Q: The target is a bacterial NADPH-dependent FMN reductase-like domain-containing protein.

Its sequence, possibly a single domain, is: MKKVLILNGSPTGDKGNCAQWIKGLVKLFGKRAEVEVVHLAKASYGPALRKKIESASGLFFVTGTYWDSWGSPLQKLMEDMTELEGSAAFMGKPAAVFVLMHSVGGKGVLSRLQGALSTMGFLIPPMSGMVYSLVSDIALKSASSHAKDFWQKEDAELIVENFLKACDLQVTWTTWPVDKKDPRRKWLK

The starting minibinder, 64 residues long, is: MEKPDSDEAWKYLVAIVNQGDSNIAMAQARVLYEAIKELDDPLAKLVKELLTIVINQKQGEYDV

Computed backbone of the complex, before any changes:
Amino acid sequence: MKKVLILNGSPTGDKGNCAQWIKGLVKLFGKRAEVEVVHLAKASYGPALRKKIESASGLFFVTGTYWDSWGSPLQKLMEDMTELEGSAAFMGKPAAVFVLMHSVGGKGVLSRLQGALSTMGFLIPPMSGMVYSLVSDIALKSASSHAKDFWQKEDAELIVENFLKACDLQVTWTTWPVDKKDPRRKWLK
Amino acid sequence: MEKPDSDEAWKYLVAIVNQGDSNIAMAQARVLYEAIKELDDPLAKLVKELLTIVINQKQGEYDV
Repeated sequence: MKKVLILNGSPTGDKGNCAQWIKGLVKLFGKRAEVEVVHLAKASYGPALRKKIESASGLFFVTGTYWDSWGSPLQKLMEDMTELEGSAAFMGKPAAVFVLMHSVGGKGVLSRLQGALSTMGFLIPPMSGMVYSLVSDIALKSASSHAKDFWQKEDAELIVENFLKACDLQVTWTTWPVDKKDPRRKWLK
Repeated sequence: MEKPDSDEAWKYLVAIVNQGDSNIAMAQARVLYEAIKELDDPLAKLVKELLTIVINQKQGEYDV
């Protein structure tokens, strides 16, 4: 059984738009995976969370949009995970991303987050991220024949499908050298 | 910008919300709003409502 870890980067923890979105995402996975949710605003990085990240078949990142950037709990996790650079916890592990936004800015967040995850060594599957917004939500409730020009919540099913396919890949990846003992990590004196 | 009809304005709105830079998206939304502000059909009214939401977005939007 695939183990999927959903990482909620929202500062509102289990209360808010990201948490509500995640409830729907868990239902989309259904029986296809054993799903665990961690709300990063309520759970600090440490040995327990590290073990969950290491053992997960794939990671699913969810965040809001703040000043064209992702949520601070997610940023804190990314900083704390630096110790895992070059390890099997990152290398080739599928990563998918959902970004919520009020109206604009989230597409840039999605692009930059997937770029960072790729550089960290995660596998970014095809069509493995989307944005969703209040503007989309209002448009989809309208009677307009154009309403479906916006991303719909149901489009997340394709993302889940490709993410799960990526979890089944058996590929050996080459990592860049990582000198964890480099004395120059603190270079400004 | 040539004055778009409401169907064309909807397509521009879709592109605006997919713009990766929020400052550019907001500027584009203001231009589009001005271009269609005299249109009064139901689709145009909806587009203007959605554009107003974009234009009024705070840069430090909170996830609530």

What is the site like?

A: It combines hydrophobic target residues, such as Val104, Val135 and Phe150, with polar side chains and exposed loop backbone. Every structure and binding outcome here is a computed prediction, not a measurement.

Q: The first candidate mutates the binder's second helix with Met26→Lys. The methionine only grazes target Val104. What happens?

A: Predicted affinity rises, and this becomes the parent, the design that further mutations build on. Lys26 has no lasting target contact, so the benefit is probably indirect; elsewhere, binder Lys58 now engages target His102.

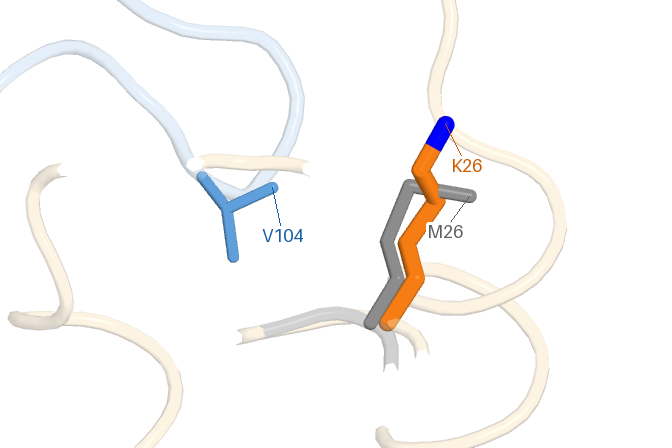
Met26→Lys near target Val104, with the old side chain gray, the new one orange and target residues blue. In every panel, a dashed line is a polar contact in that particular model; the text follows the consensus of the predictions, so the two can differ.

Q: Next come Val17→His in the first helix, Leu43→Glu in the third and Tyr62→Phe in the tail loop. On the target, the valine touches Val135 and Phe150, the leucine His146, and the tyrosine His102 and Asn17.

A: Together they are predicted to boost binding, and all are kept. His17 adds target Met101 and a hydrogen bond to Ser133, Glu43 bonds to target Ser144, and Phe62 extends to target Leu100, Tyr132, Ser133 and Leu134. Broader packing and new polar pairings may both help.

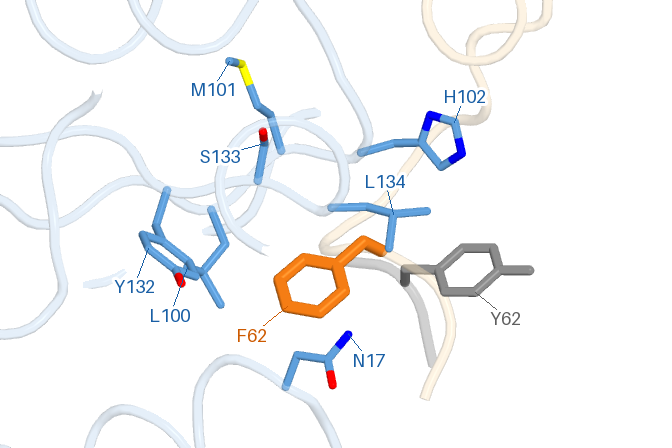
Tyr62→Phe among target Leu100, His102, Tyr132 and Leu134.

Q: What about Asp21→Glu, in the loop after the first helix? The aspartate lies near target Asp68.

A: Predicted affinity falls. Glu21 keeps a negative charge beside that target acid, and its longer reach may worsen the repulsion.

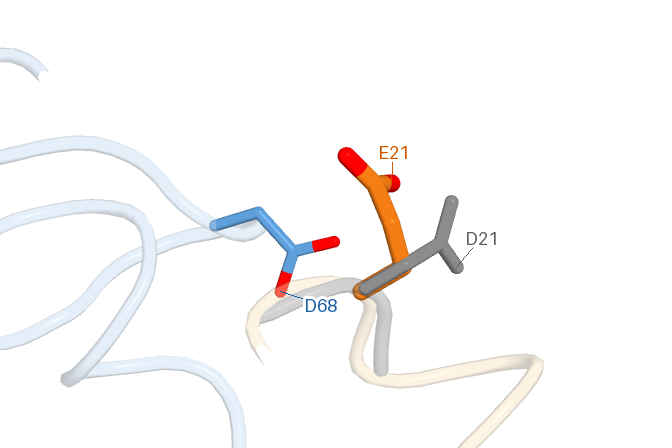
Asp21→Glu beside target Asp68.

Q: And Glu43→Leu, Val54→Ile and Val64→Ile? In the third helix, Glu43 bonds to target Ser144 and Val54 rests on target Val104; the binder's terminal Val64 skims target Asn17.

A: Predicted affinity is essentially unchanged, so the parent stays. Leu43 meets target His146, Ile54 adds target Val135, and Ile64 leans on target Asn17. The new contacts may just offset the lost bond.

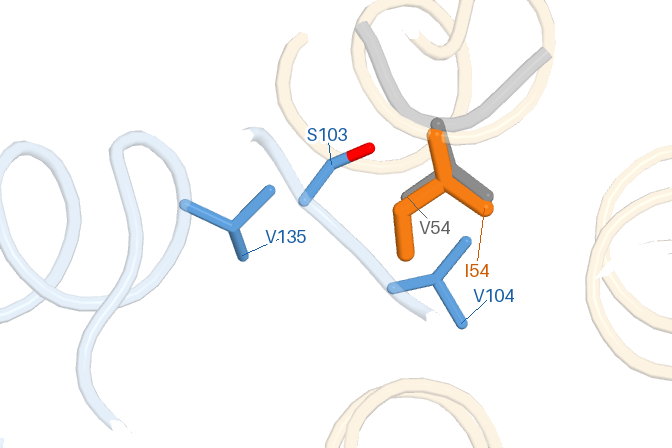
Val54→Ile with target Ser103, Val104 and Val135.

Q: Suppose Val54→Ile comes with nearby Asn56→His and Gln57→His. Asn56 brushes target His102, while Val54 and Gln57 touch target Val104, the glutamine also bonding to its backbone.

A: That candidate is less likely to bind, by the model. Ile54 packs more widely and His56 stays peripheral, while His57 trades the backbone bond for one to target Ser103, possibly a poor exchange.

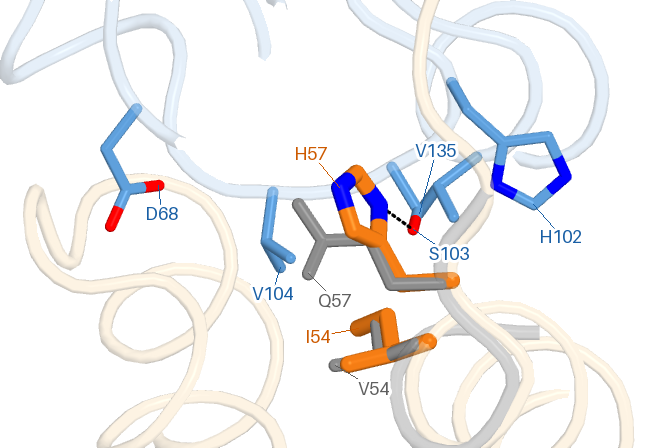
Gln57→His and Val54→Ile near target His102, Ser103, Val104 and Val135.

Q: How do Ser22→Gly, Leu46→Arg and Gln59→Ile fare? Ser22, in the second helix, bonds to target Asp68. Leu46, in the third, grazes target Ile138 and Ser142. The tail's Gln59 lies against target Tyr66 and Trp67, bonding to the latter's backbone.

A: They bring a large predicted loss. Gly22 keeps only its backbone bond, Arg46 remains marginal, and Ile59 has no stable partner. Removing polar anchors is the likely cost.

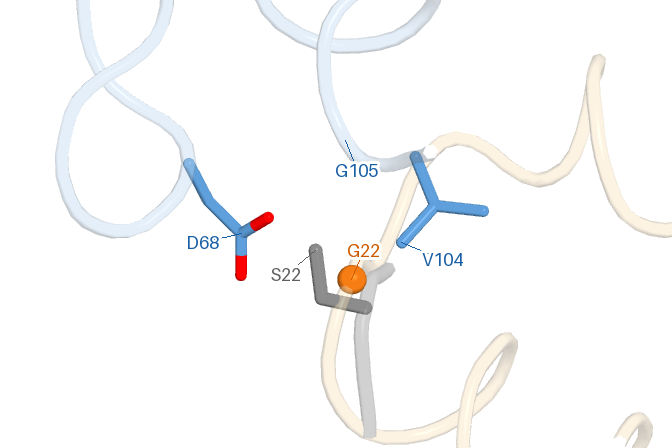
Ser22→Gly with target Asp68, Val104 and Gly105.

Q: Another candidate joins Val54→Ile, beside target Val104, to the loop mutations Gly20→Tyr and Asp63→Tyr. Gly20 hardly reaches target Asp68, Gly105 and Gly108, and Asp63 only brushes target Asn17.

A: Predicted affinity rises, making this the new parent. Tyr20 bonds to target Lys107 and covers Gly108 and Ser111. Tyr63 lies against target Asn17, Leu100, Tyr132, Ser133, Leu134 and Asp137, and Ile54 adds target Val135. The rings plausibly fill underused surface, though no mutation can be credited alone.

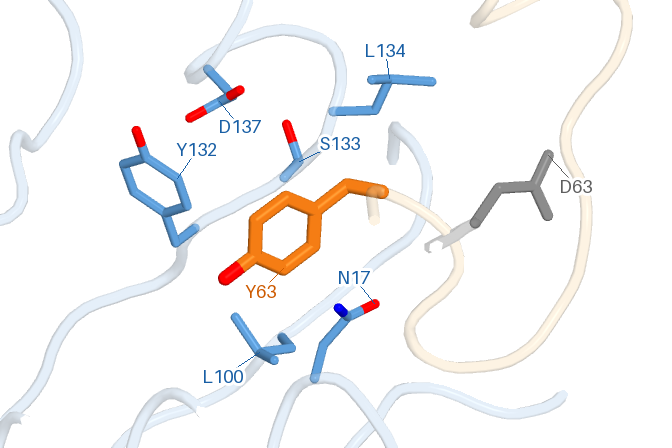
Asp63→Tyr among target Asn17, Leu100, Tyr132, Leu134 and Asp137.

Q: What of Lys58→Asn, Glu61→Ser and Tyr63→Met in the tail? Lys58 holds target His102; Glu61 bonds to target Ser10, Tyr66 and the backbone of Asn17 and Cys18; Tyr63 covers the patch just described.

A: They are predicted to diminish binding. Asn58 and Ser61 disengage, and Met63 merely skims target Thr12 and Asn17, suggesting that the tail loses much of its grip.

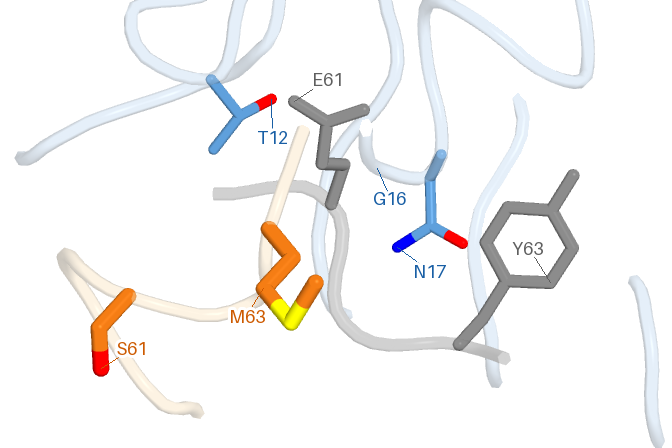
Tyr63→Met and Glu61→Ser near target Thr12, Gly16 and Asn17, with the old binder overlaid on the new pose.

Q: And Gln19→Ile, Lys58→Ile and Gln59→Glu? Loop residue Gln19 grazes target Gly105 and Lys107, Lys58 bonds through its backbone to target His102, and Gln59 engages target Trp67.

A: The result is a predicted loss. Glu59 preserves the glutamine's contacts and Ile19 stays marginal, but Ile58 scarcely meets target His102. Its branched side chain may suit this loop poorly.

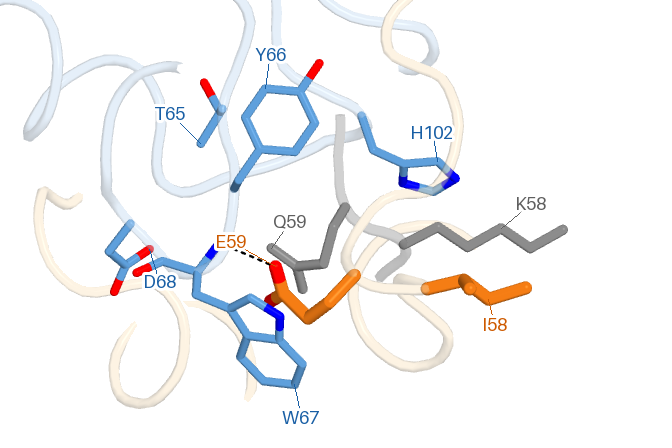
Gln59→Glu and Lys58→Ile near target Trp67, Asp68 and His102.

Q: What does Leu46→Trp do alone, where leucine lightly touches target Ile138 and Ser142?

A: Predicted affinity falls, although Trp46 now packs against both. Binder Asp7, Trp10 and Ile53 each lose a packing contact, so the bulky ring may unsettle the fit elsewhere.

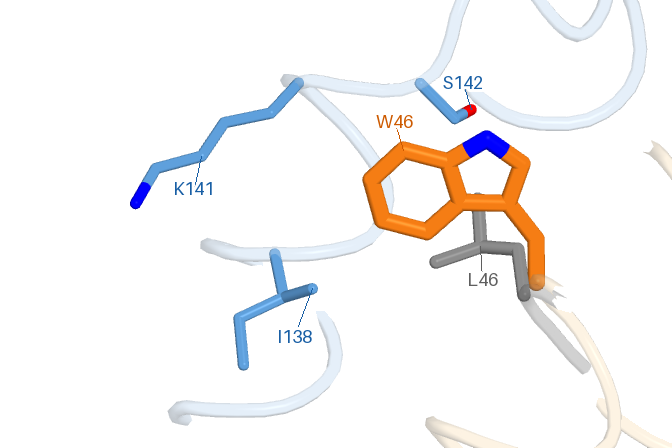
Leu46→Trp beside target Ile138, Lys141 and Ser142.

Q: Consider Asp7→Gln, Tyr20→Leu and Gln59→Pro. The old residues hydrogen-bond to target His146, Lys107 and Trp67 respectively, Asp7 from the first helix.

A: This candidate is far less likely to bind, by the model. Each replacement still touches its partner but loses the bond, which suggests that packing alone is insufficient.

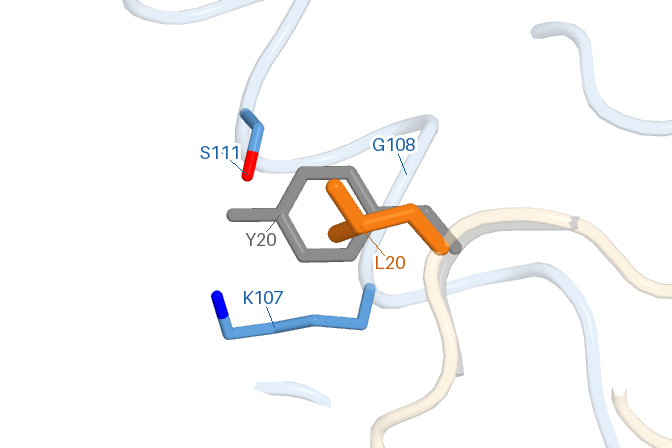
Tyr20→Leu with target Lys107, Gly108 and Ser111.

Q: How about Glu61→Asp, shortening the acid that bonds to target Ser10, Tyr66, Asn17 and Cys18?

A: Predicted affinity holds about level, and the parent is retained. Asp61 still engages target Asn17, Cys18 and Leu100, so the lost bonds to target Ser10 and Tyr66 appear dispensable.

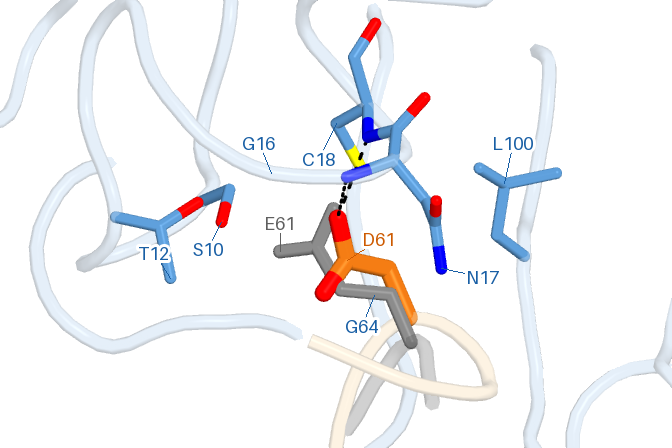
Glu61→Asp among target Ser10, Asn17, Cys18 and Leu100.

Q: Next are Asp7→Asn, Ala25→Ile and Tyr63→Leu. Asp7 meets target His146, Ala25 in the second helix touches target Val104, and Tyr63 spans the patch around target Leu134.

A: Predicted affinity falls sharply. Asn7 keeps a hydrogen bond and Ile25 its packing, but Leu63 only brushes target His102 and Leu134. Losing the ring may matter, as may the weakened contacts of binder Tyr20 and Ser22.

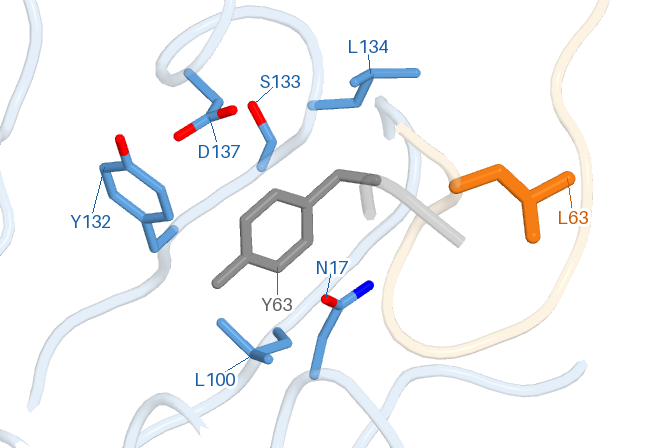
Tyr63→Leu near target Asn17, Leu100, Tyr132 and Leu134.

Q: In this parent, Phe62 makes only glancing contact with target Asn17, His102 and Leu134. What follows from Phe62→Thr?

A: A predicted loss. Thr62 grazes target Tyr66, and binder Lys58 lets go of target His102. The phenylalanine may help shape the tail despite touching little itself.

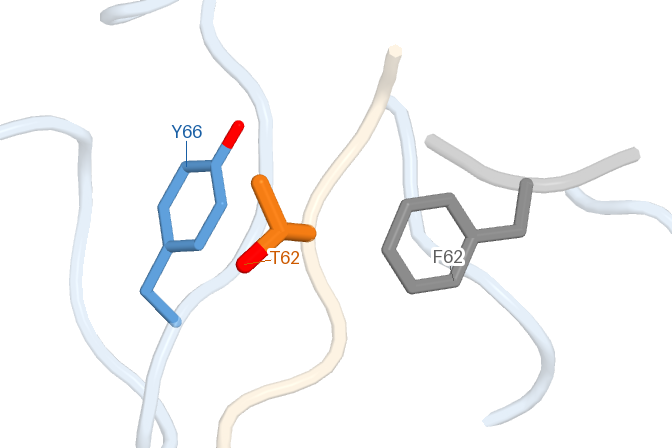
Phe62→Thr near target Tyr66, with the old binder overlaid on the new pose.

Q: What about Asp7→Tyr, Lys11→Tyr and Phe62→Tyr? Asp7 bonds to target His146, which its helix neighbour Lys11 just reaches, and Phe62 has those same light contacts.

A: They are predicted to diminish binding greatly. The model cannot place this binder reliably, so contacts offer no explanation.

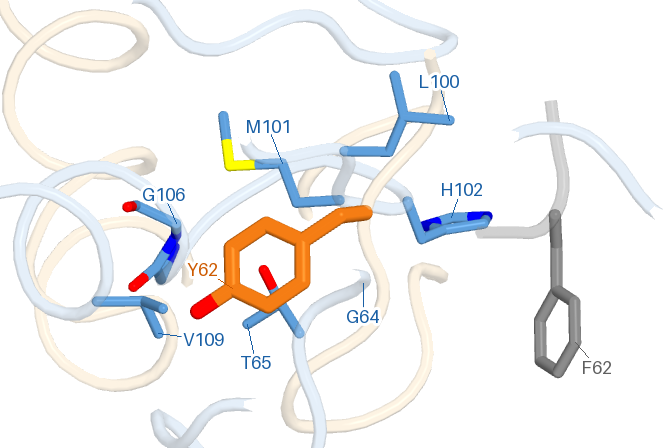
Phe62→Tyr near target Thr65, Leu100 and His102, with the variant overlaid on the parent's pose.

Q: And His17→Ala, Phe62→Gln and Tyr63→Ile? His17 contacts target Met101, Ser133, Val135 and Phe150; Phe62 skirts the patch that Tyr63 covers.

A: The predicted loss is large. Ala17 retains only target Phe150, Gln62 moves to target Thr65 and Tyr66, and Ile63 touches just target Asn17 and His102. The smaller side chains probably leave too much surface uncovered.

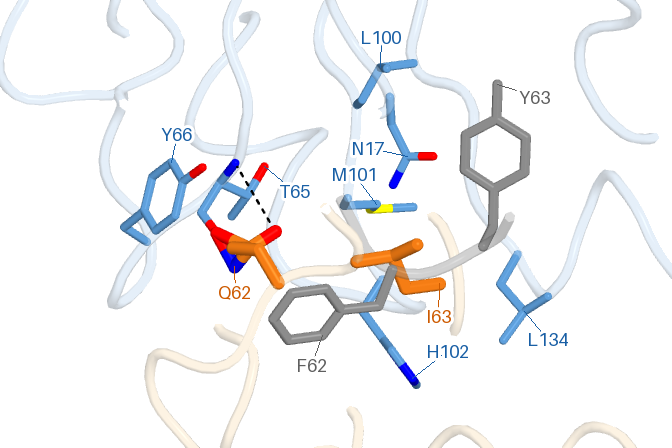
Tyr63→Ile and Phe62→Gln near target Asn17, Thr65, Tyr66 and His102, with the old binder overlaid on the new pose.

Q: What happens with His17→Val, Ala25→Gly and Tyr63→Lys? The old residues meet the target around Ser133, Val104 and Leu134 respectively.

A: Predicted affinity falls steeply. Val17 keeps only target Val135 and Phe150, Gly25 and Lys63 make faint contact, and binder Tyr20 loses its packing. The damage seems spread across the interface.

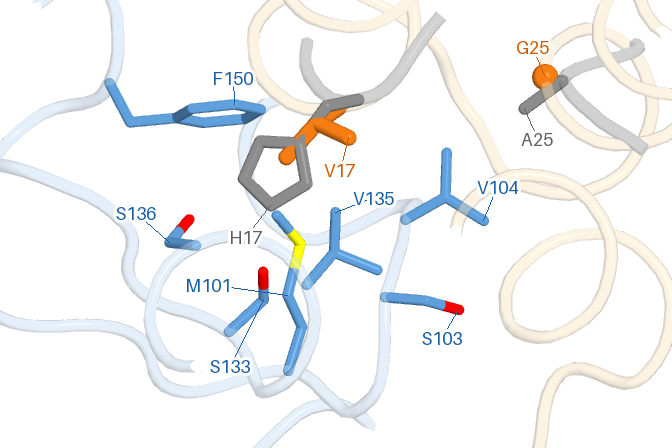
His17→Val and Ala25→Gly near target Met101, Val104, Ser133, Val135 and Phe150.

Q: Which design comes out best overall?

A: The parent carrying Val17→His, Gly20→Tyr, Met26→Lys, Leu43→Glu, Val54→Ile, Tyr62→Phe and Asp63→Tyr. It shows a large predicted gain over the start, with a confidently modelled interface.

Its sequence is: MEKPDSDEAWKYLVAIHNQYDSNIAKAQARVLYEAIKELDDPEAKLVKELLTIIINQKQGEFYV

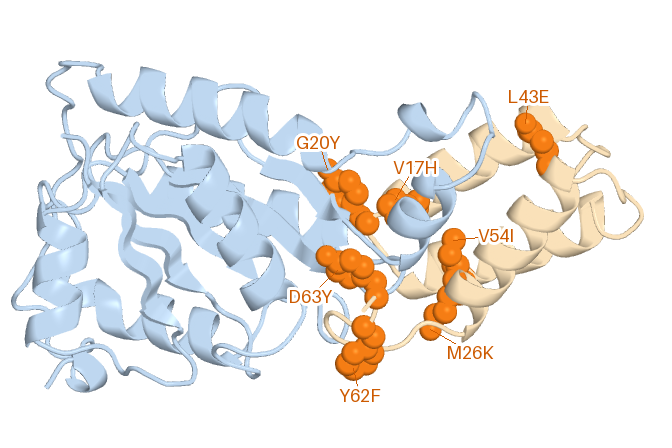
The final complex, with the target pale blue, the binder pale orange and side chains that differ from the start as orange spheres.

Q: So what does this target want from a binder?

A: The predictions favor a hydrophobic helical face, with binder Trp10, Leu13 and Val14 on target Phe150, and binder Leu50, Ile53 and Ile54 on target Val135. They also favor rings: histidine at binder position 17 and tyrosine at 20, which both pack and hydrogen-bond, and tyrosine at 63 for broad coverage. Binder Asp7, Ser22, Gln57, Lys58 and Gln59 supply polar anchors. These preferences rest on modelled contacts and grouped mutations, so individual shares are uncertain.

Single mutations support lysine over methionine at binder position 26, phenylalanine over threonine at 62, and either acid at 61. The predictions disfavor a longer acid at 21, tryptophan at 46, and combinations that strip away the rings or several polar anchors.